The binder covers a mostly helical surface of a MerR family transcriptional regulator from Hyphomicrobiales. Leucines, valines and methionines form a hydrophobic patch there, bordered by arginines and lysines and by a loop bearing an aspartate and a tyrosine.

Target sequence: MKLVSPGEAAANTNDIPNDAGEDLVRIGEMAKKYGVTLRTLRFYEDKGLLNPQRDGSTRLYTRRDRARLKLILLGRKVGFSLRDVKQMMDLYDPTGSNTKQLRLALDKSEKQLTRLQKQRALIEDAINELSGSMAAVRQMLAERSAPQASAAS

Starting binder, a 68-residue minibinder: MSEEEAEENFQELKEISLEEGGPEGKEAVELAEKLADSPKSRLYQLVLLLFAFGAFSEKAYKARKAAQ

Predicted complex (target, then binder):
């Protein structure tokens, strides 16, 4: 606010600077920094997960907006659905105890753990079946290359 | 995710949580560092605690601002 100096700023653009320490980024930089599409950022805004400031037609993201996006993306990366992330980010407990929020997060985490354990078991079964089949094929190939096996085939 | 990538994500999320997450963000960071020893576990704990404490919940943020 007190940064404007008419005599000093004759060659300056101080007539519009609102960068009093606020670290704002535009939607393109936001998308590039976090590896998401512009469509994804608009989708999160439409869902109320992000609420960027507006300067005319330009979306401006604060540090808090970047923190919210980082949390959304990491929540998804650790296995929560976007629905779960939104539900957890919309939590409000007027008592301030956080007990309901902690219980919800635990319930969601337990369900995700169970799902991941089932997926792991299915992958382990598939790996074991393929490994056994490969071993059998390798044995057949070895027998066809051996002198005694080739005489019989 | 590599342990190195998890450490980088944790430090970035920690810094932003301390700057923008209010008392809830500070508590989440403190607990995540106490509860977990590996970079991946620490990152997972911080994410969960930030959700549970509502550090970046808009509803909690607005309620907190209205009460000050």
């Amino acid at each position: 606010m007190k940064l404007v100096s008419p005599g000093e700023a004759a060659a300056n653009t101080n007539d519009i600077p609102n960068d009093a320490g606020e670290d704002l980024v535009r939607i393109g930089e936001m998308a590039k920094k976090y590896g998401v599409t512009l469509r994804t950022l608009r989708f999160y805004e439409d869902k109320g997960l992000l609420n960027p400031q507006r300067d005319g037609s330009t979306r401006l993201y604060t540090r808090r907006d970047r923190a919210r996006l980082k949390l959304i993306l990491l929540g998804r990366k650790v296995g929560f659905s976007l629905r779960d992330v939104k539900q957890m980010m919309d939590l409000y407990d007027p008592t301030g105890s956080n007990t309901k929020q902690l219980r919800l997060a635990l319930d969601k985490s337990e369900k995700q753990l169970t799902r991941l354990q089932k997926q792991r078991a299915l992958i382990e079964d598939a790996i074991n079946e393929l490994s056994g089949s490969m071993a059998a094929v390798r044995q057949m190939l070895a027998e066809r290359s051996a002198p005694q096996a080739s005489a019989a085939s | 995710m590599s342990e190195e990538e998890a450490e980088e994500n944790f430090q970035e999320l920690k810094e932003i949580s301390l700057e923008e997450g209010g008392p809830e963000g500070k508590e989440a960071v403190e607990l995540a560092e106490k509860l977990a020893d590996s970079p991946k576990s620490r990152l997972y704990q911080l994410v969960l605690l930030l959700f549970a404490f509502g550090a970046f919940s808009e509803k909690a943020y607005k309620a907190r601002k209205a009460a000050q």

Nothing here is measured in a lab: the structures are computer predictions, and each effect is judged from the modelled interface. Every candidate is made from the best design so far and compared with it, and every replacement is in the binder.

What does Q45L do to a helix 3 position where glutamine makes no steady contact with the target?

Result: Predicted binding is greatly improved, and Q45L is carried forward. The leucine makes no steady contact either, and binder S57 loses its hydrogen bonds to the target backbone, so the contacts do not explain the gain. Leucine may stabilize the binder's own fold.

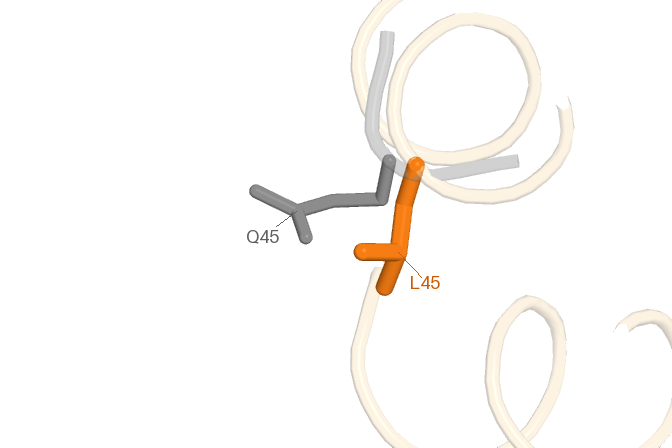
Q45L, with no target residue close enough to draw; in all close-ups the old side chain is gray, the new one orange and target residues blue. The close-ups each come from a single predicted structure, whose polar contacts are dashed; the text goes by what most predictions agree on, which may be fewer bonds.

How does G25A fare, given that this helix 2 glycine has no lasting contact with the target?

Result: Predicted affinity decreases, and the glycine stays. Alanine also sits away from the target. It usually suits a helix, but here its methyl group might crowd the binder's interior.

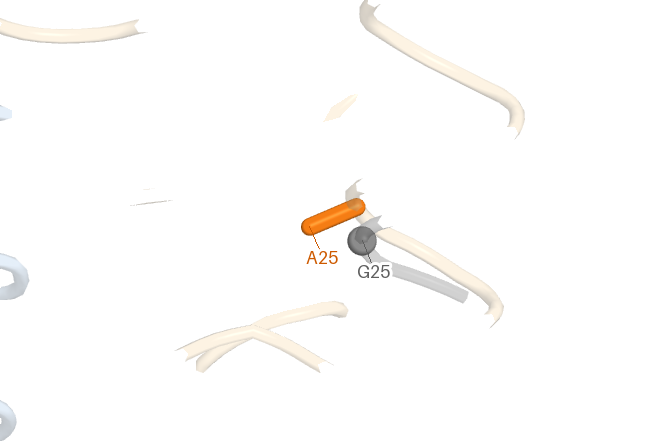
G25A, with no target residue in range.

What happens with Y44I/E58P, where Y44 rests on target V78 and E58 forms a salt bridge with target R64?

Result: Computed binding goes down sharply, and the pair is dropped. Isoleucine still meets V78, while proline lies against target R68 and cannot form the salt bridge. The missing charge is a plausible cause, though the two replacements are not tested separately.

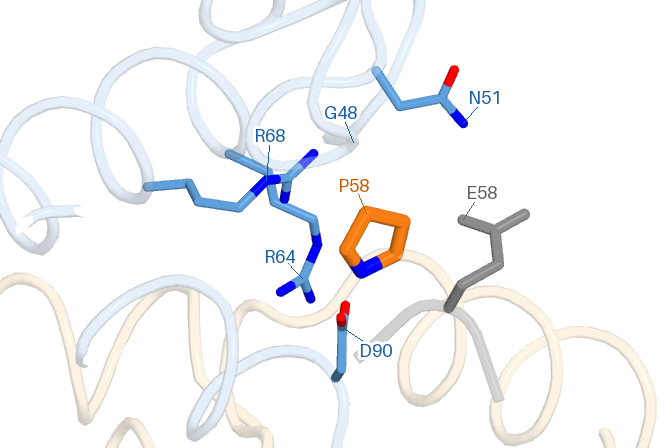
E58P among target N51, R64, R68 and D90.

How does A60K behave in helix 4, where the alanine lies against target Y92?

Result: This candidate underperforms in silico and is set aside. Lysine keeps the Y92 contact, but binder V47 loses target L74. A long, positive side chain may be awkward near the target's arginines.

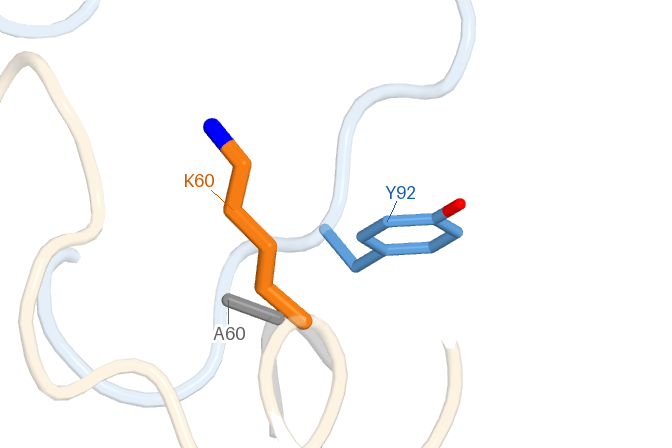
A60K beside target Y92.

What comes of S57R, at a loop serine that has a backbone hydrogen bond with target R64?

Result: Predicted binding is greatly reduced, so the serine remains. The model cannot place this binder with confidence, leaving no new contacts to interpret. Arginine is probably too large for the spot, or repelled by target R64 and R68.

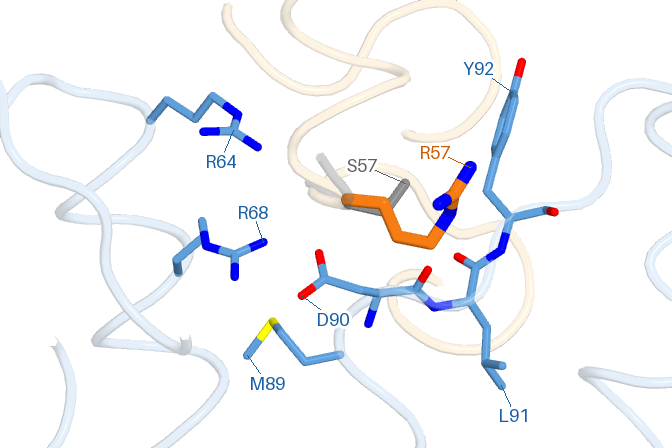
S57R laid onto the earlier design's pose, near target R64, R68 and M89 to Y92.

What is the effect of E58Q/A60D, which changes the salt-bridge partner of target R64 and the alanine against target Y92?

Result: Predicted affinity decreases, and neither replacement is kept. Glutamine only grazes target N51 and R68, and aspartate only grazes R64. Moving the negative charge two positions along does not seem to make up for the lost contacts, but either replacement could be responsible.

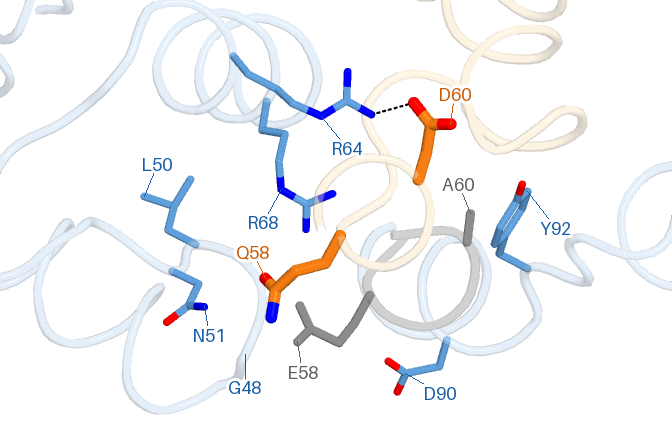
E58Q/A60D with target N51, R64, R68, D90 and Y92.

What does E19D do in helix 1, where the glutamate pairs with target R63?

Result: Predicted binding is essentially unchanged, and E19 is retained. The shorter aspartate forms the same salt bridge, suggesting that either acid can reach this arginine.

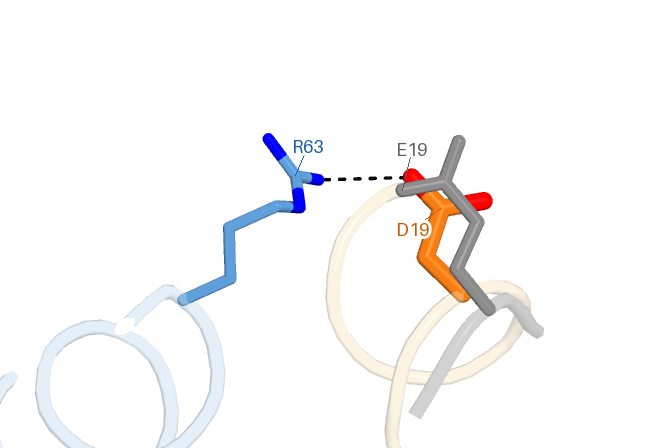
E19D next to target R63.

How does K59E fare, reversing the charge of a lysine that rests on target Y92?

Result: Computed binding goes up, and K59E joins the best design so far. Glutamate still rests on Y92, while binder L13 gains target L74 and binder I16 gains target K70. No new salt bridge appears at position 59, so the benefit may come from a better overall charge match with the nearby arginines.

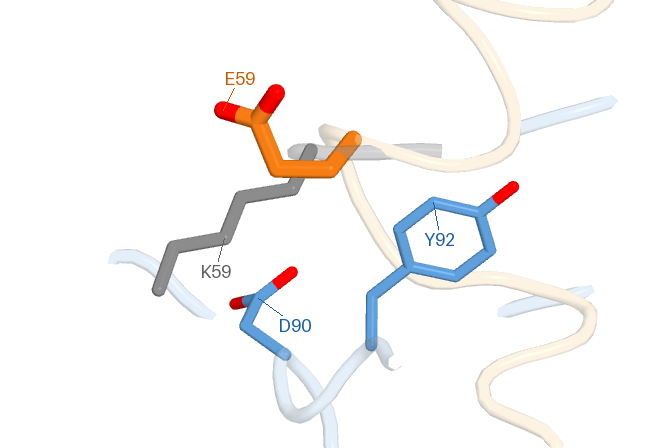
K59E near target D90 and Y92.

What happens with S38N/K40Y, at a loop position and a helix 3 position that both lack steady target contacts?

Result: The candidate outperforms the best design so far in silico, and both replacements are carried forward. Neither new residue holds on to the target, but binder L43 now meets target V78, and binder Y44 reaches target F80 and S109. The pair may reseat helix 3, with no way to tell which replacement matters.

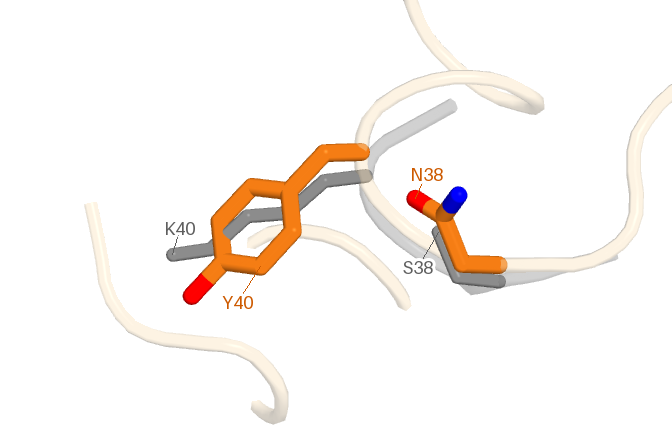
S38N/K40Y, with no target residue near enough to show.

What does V47S do to a valine nestled against target L74, V78 and F80?

Result: Predicted affinity decreases steeply, and the valine is kept. Serine merely brushes target L71 and L74, and binder N9 and L13 lose L74 as well. A small polar group probably leaves this hydrophobic patch poorly filled.

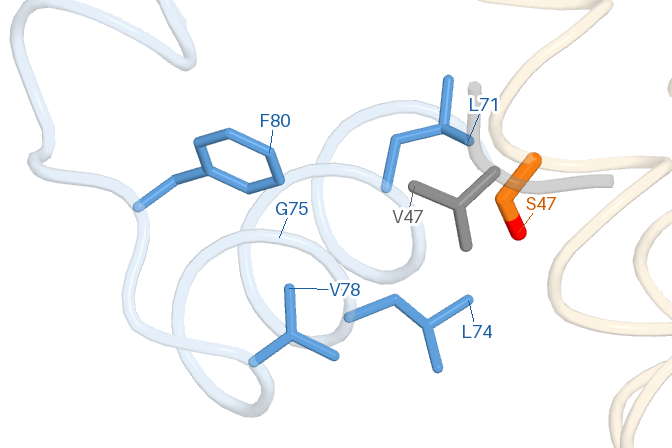
V47S facing target L71, L74, G75, V78 and F80.

How does N9F/E59I turn out, with N9 lying against target L74 and E59 against target Y92?

Result: Computed binding goes down by a wide margin, and both are discarded. No reliable binding pose emerges. Phenylalanine may be too bulky at position 9, and isoleucine removes the apparently helpful charge at 59, but their effects cannot be separated.

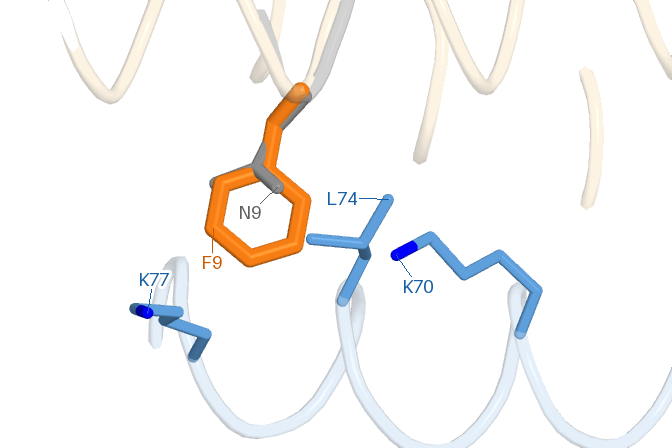
N9F laid onto the earlier design's pose, beside target K70, L74 and K77.

What is the effect of L49I, at a helix 3 leucine that only skims target L102?

Result: Predicted binding stays about the same, and L49 remains. Isoleucine has no steady target contact, so this position seems to contribute little to the interface directly.

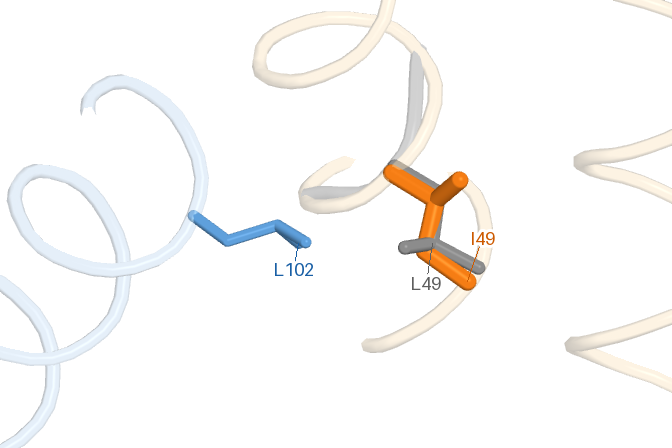
L49I near target L102.

What comes of F56W/E59M, where F56 sits on target A67 and L71 with a backbone hydrogen bond to target R68, and E59 rests on target Y92?

Result: This candidate underperforms badly in silico and is not kept. Tryptophan preserves those contacts and also presses on target R64 and R68, and methionine stays on Y92. However, binder S57 and E58 both let go of target D90. The larger ring could displace the loop, or the lost charge could be to blame.

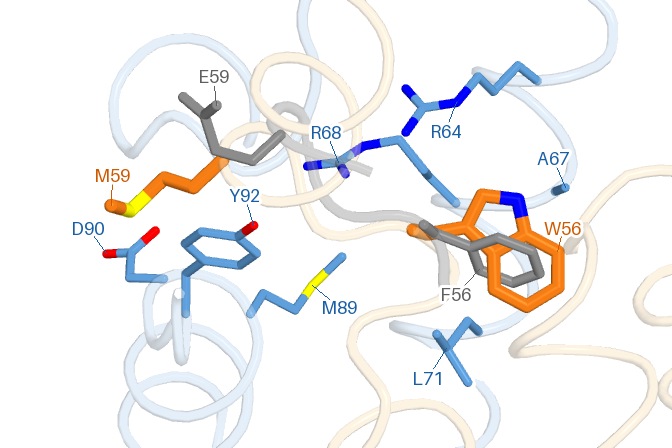
F56W/E59M with target R64, A67, R68, L71, D90 and Y92.

How does L13V/F53L fare, shrinking the side chains that meet target L74 and N98, respectively?

Result: Predicted binding is strongly reduced, so both original residues stay. Valine touches target K70 and L74, and leucine still touches N98, but binder I16, E20 and L43 lose contacts. One or both smaller side chains may loosen the packing that holds the helices in place.

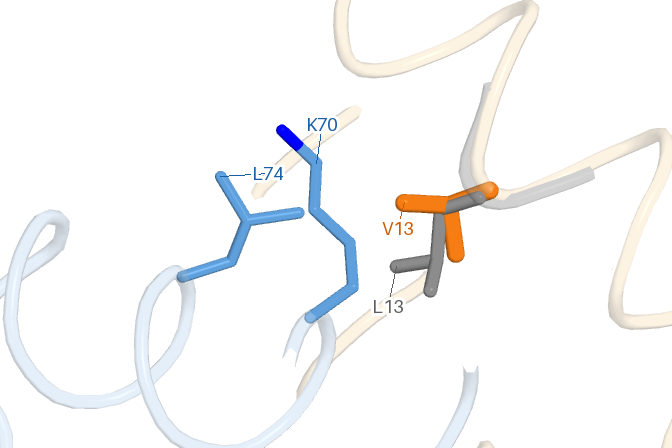
L13V beside target K70 and L74.

What does N9R do on its own, at the asparagine that lies against target L74?

Result: Predicted affinity decreases markedly, and N9 is retained. Arginine still touches L74, but binder V47 comes away from target L74, V78 and F80. Its length, or its charge near target K70 and K77, may lever helix 3 off the patch.

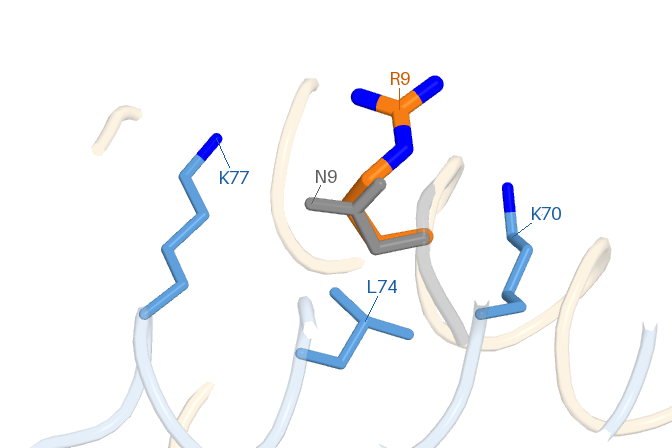
N9R among target K70, L74 and K77.

What happens with E59R, at the glutamate resting on target Y92?

Result: Computed binding goes down a long way, and the glutamate stays. Arginine contacts Y92 and target D90, hydrogen bonding to the D90 backbone, but the binder shifts and its E58 loses its own bond to D90. Together with K59E, this suggests that position 59 favors negative over positive charge.

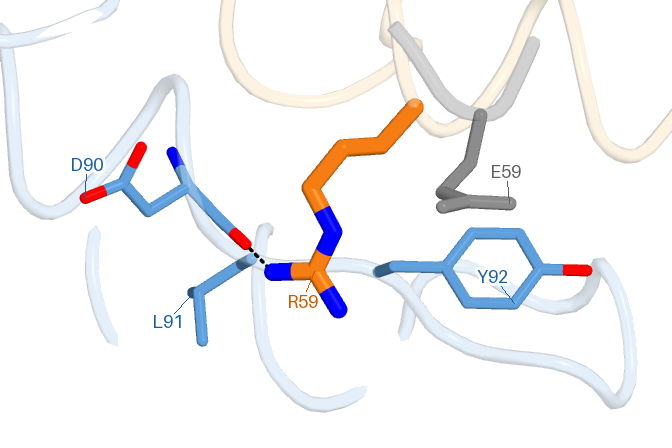
E59R with target D90, L91 and Y92.

How does E24Q behave, at a helix 2 glutamate that just grazes target Y92?

Result: The candidate performs about equally in silico and is not adopted. Glutamine grazes Y92 in the same way, so charge appears to matter little at this peripheral position.

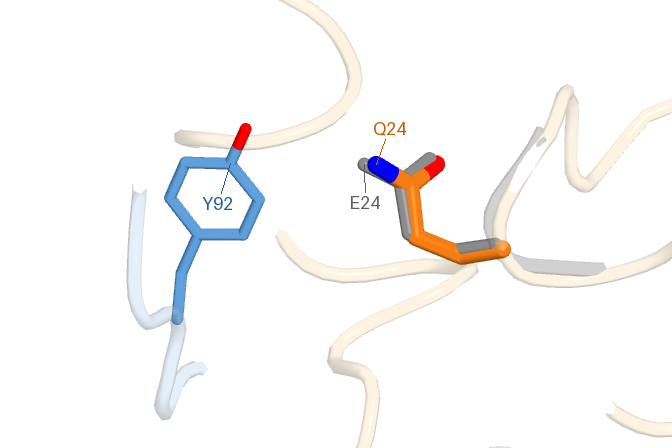
E24Q near target Y92.

What comes of Y44S/E58L, where Y44 covers target V78, F80 and S109, hydrogen bonding to the last, and E58 has a salt bridge with target R64 and a backbone hydrogen bond with target D90?

Result: Predicted binding is greatly reduced, and the pair is rejected. Serine scarcely reaches V78, leucine lies against target N51, and binder V47 loses V78 and F80. Both the aromatic packing and the salt bridge are gone, and either loss could explain the drop.

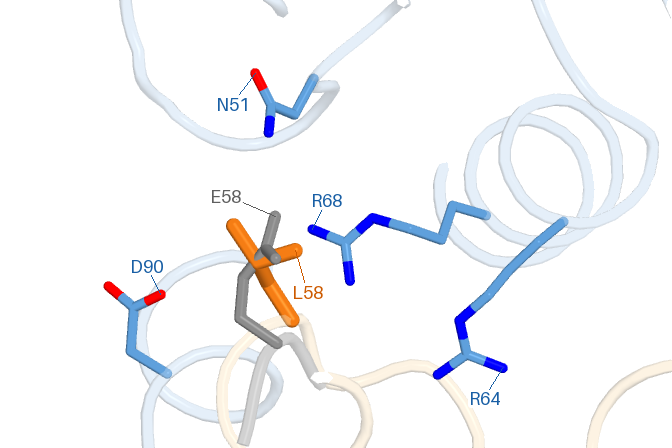
E58L with target N51, R64, R68 and D90.

What is the effect of F51L, at a phenylalanine set among target L71, V85, M88 and M89?

Result: Predicted affinity is about unchanged, and F51 is kept. Leucine holds on to L71, M88 and M89 and trades V85 for target F80. The pocket seems to need a sizeable hydrophobic group, not necessarily an aromatic one.

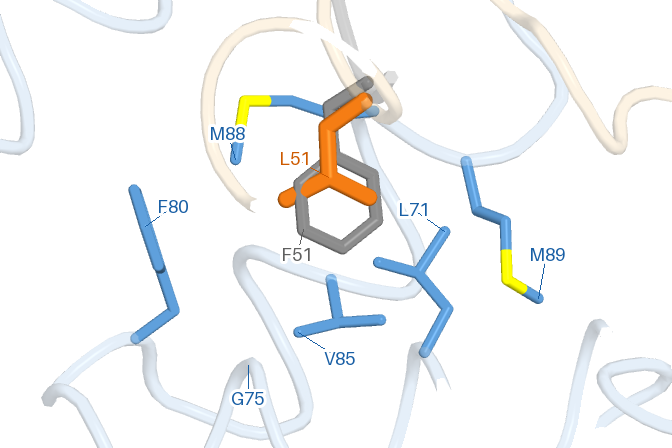
F51L among target L71, G75, F80, V85, M88 and M89.

The best design overall carries S38N/K40Y/Q45L/K59E. Its predicted binding is greatly improved over the start, and its interface is modelled with confidence.

Final binder: MSEEEAEENFQELKEISLEEGGPEGKEAVELAEKLADNPYSRLYLLVLLLFAFGAFSEEAYKARKAAQ

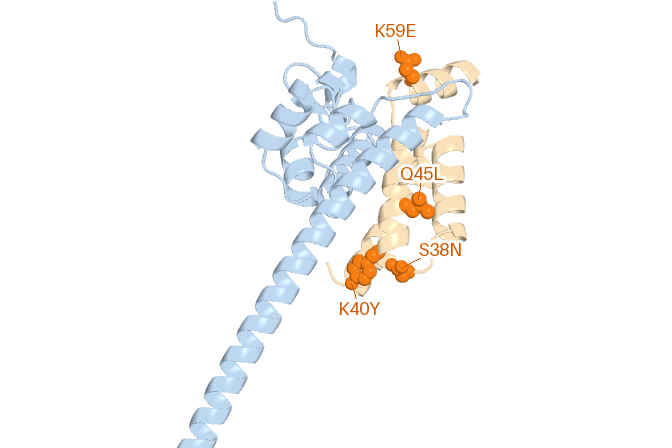
The final complex, with the target pale blue, the binder pale orange and the side chains that differ from the start as orange spheres.

For this target, the predictions favor a hydrophobic helix 3 laid across the patch. Binder V47 should stay nonpolar against target L74, V78 and F80, and position 51 takes phenylalanine or leucine against target L71, M88 and M89. Binder L13, Y44, F53 and F56 extend the interface and are safest left alone, although they are only ever replaced as part of a pair.

Beside the target's arginines, the predictions favor an acidic start to helix 4: glutamate at 59, and probably at 58, which pairs with target R64. They count against arginine at binder positions 9, 57 and 59, lysine at 60, serine at 47 and alanine at 25, while conservative replacements at 19, 24 and 49 make little difference. Positions that do not touch the target also deserve attention, since leucine at 45 and the N38 and Y40 pair improve predicted binding, perhaps by shaping the helix that does the packing.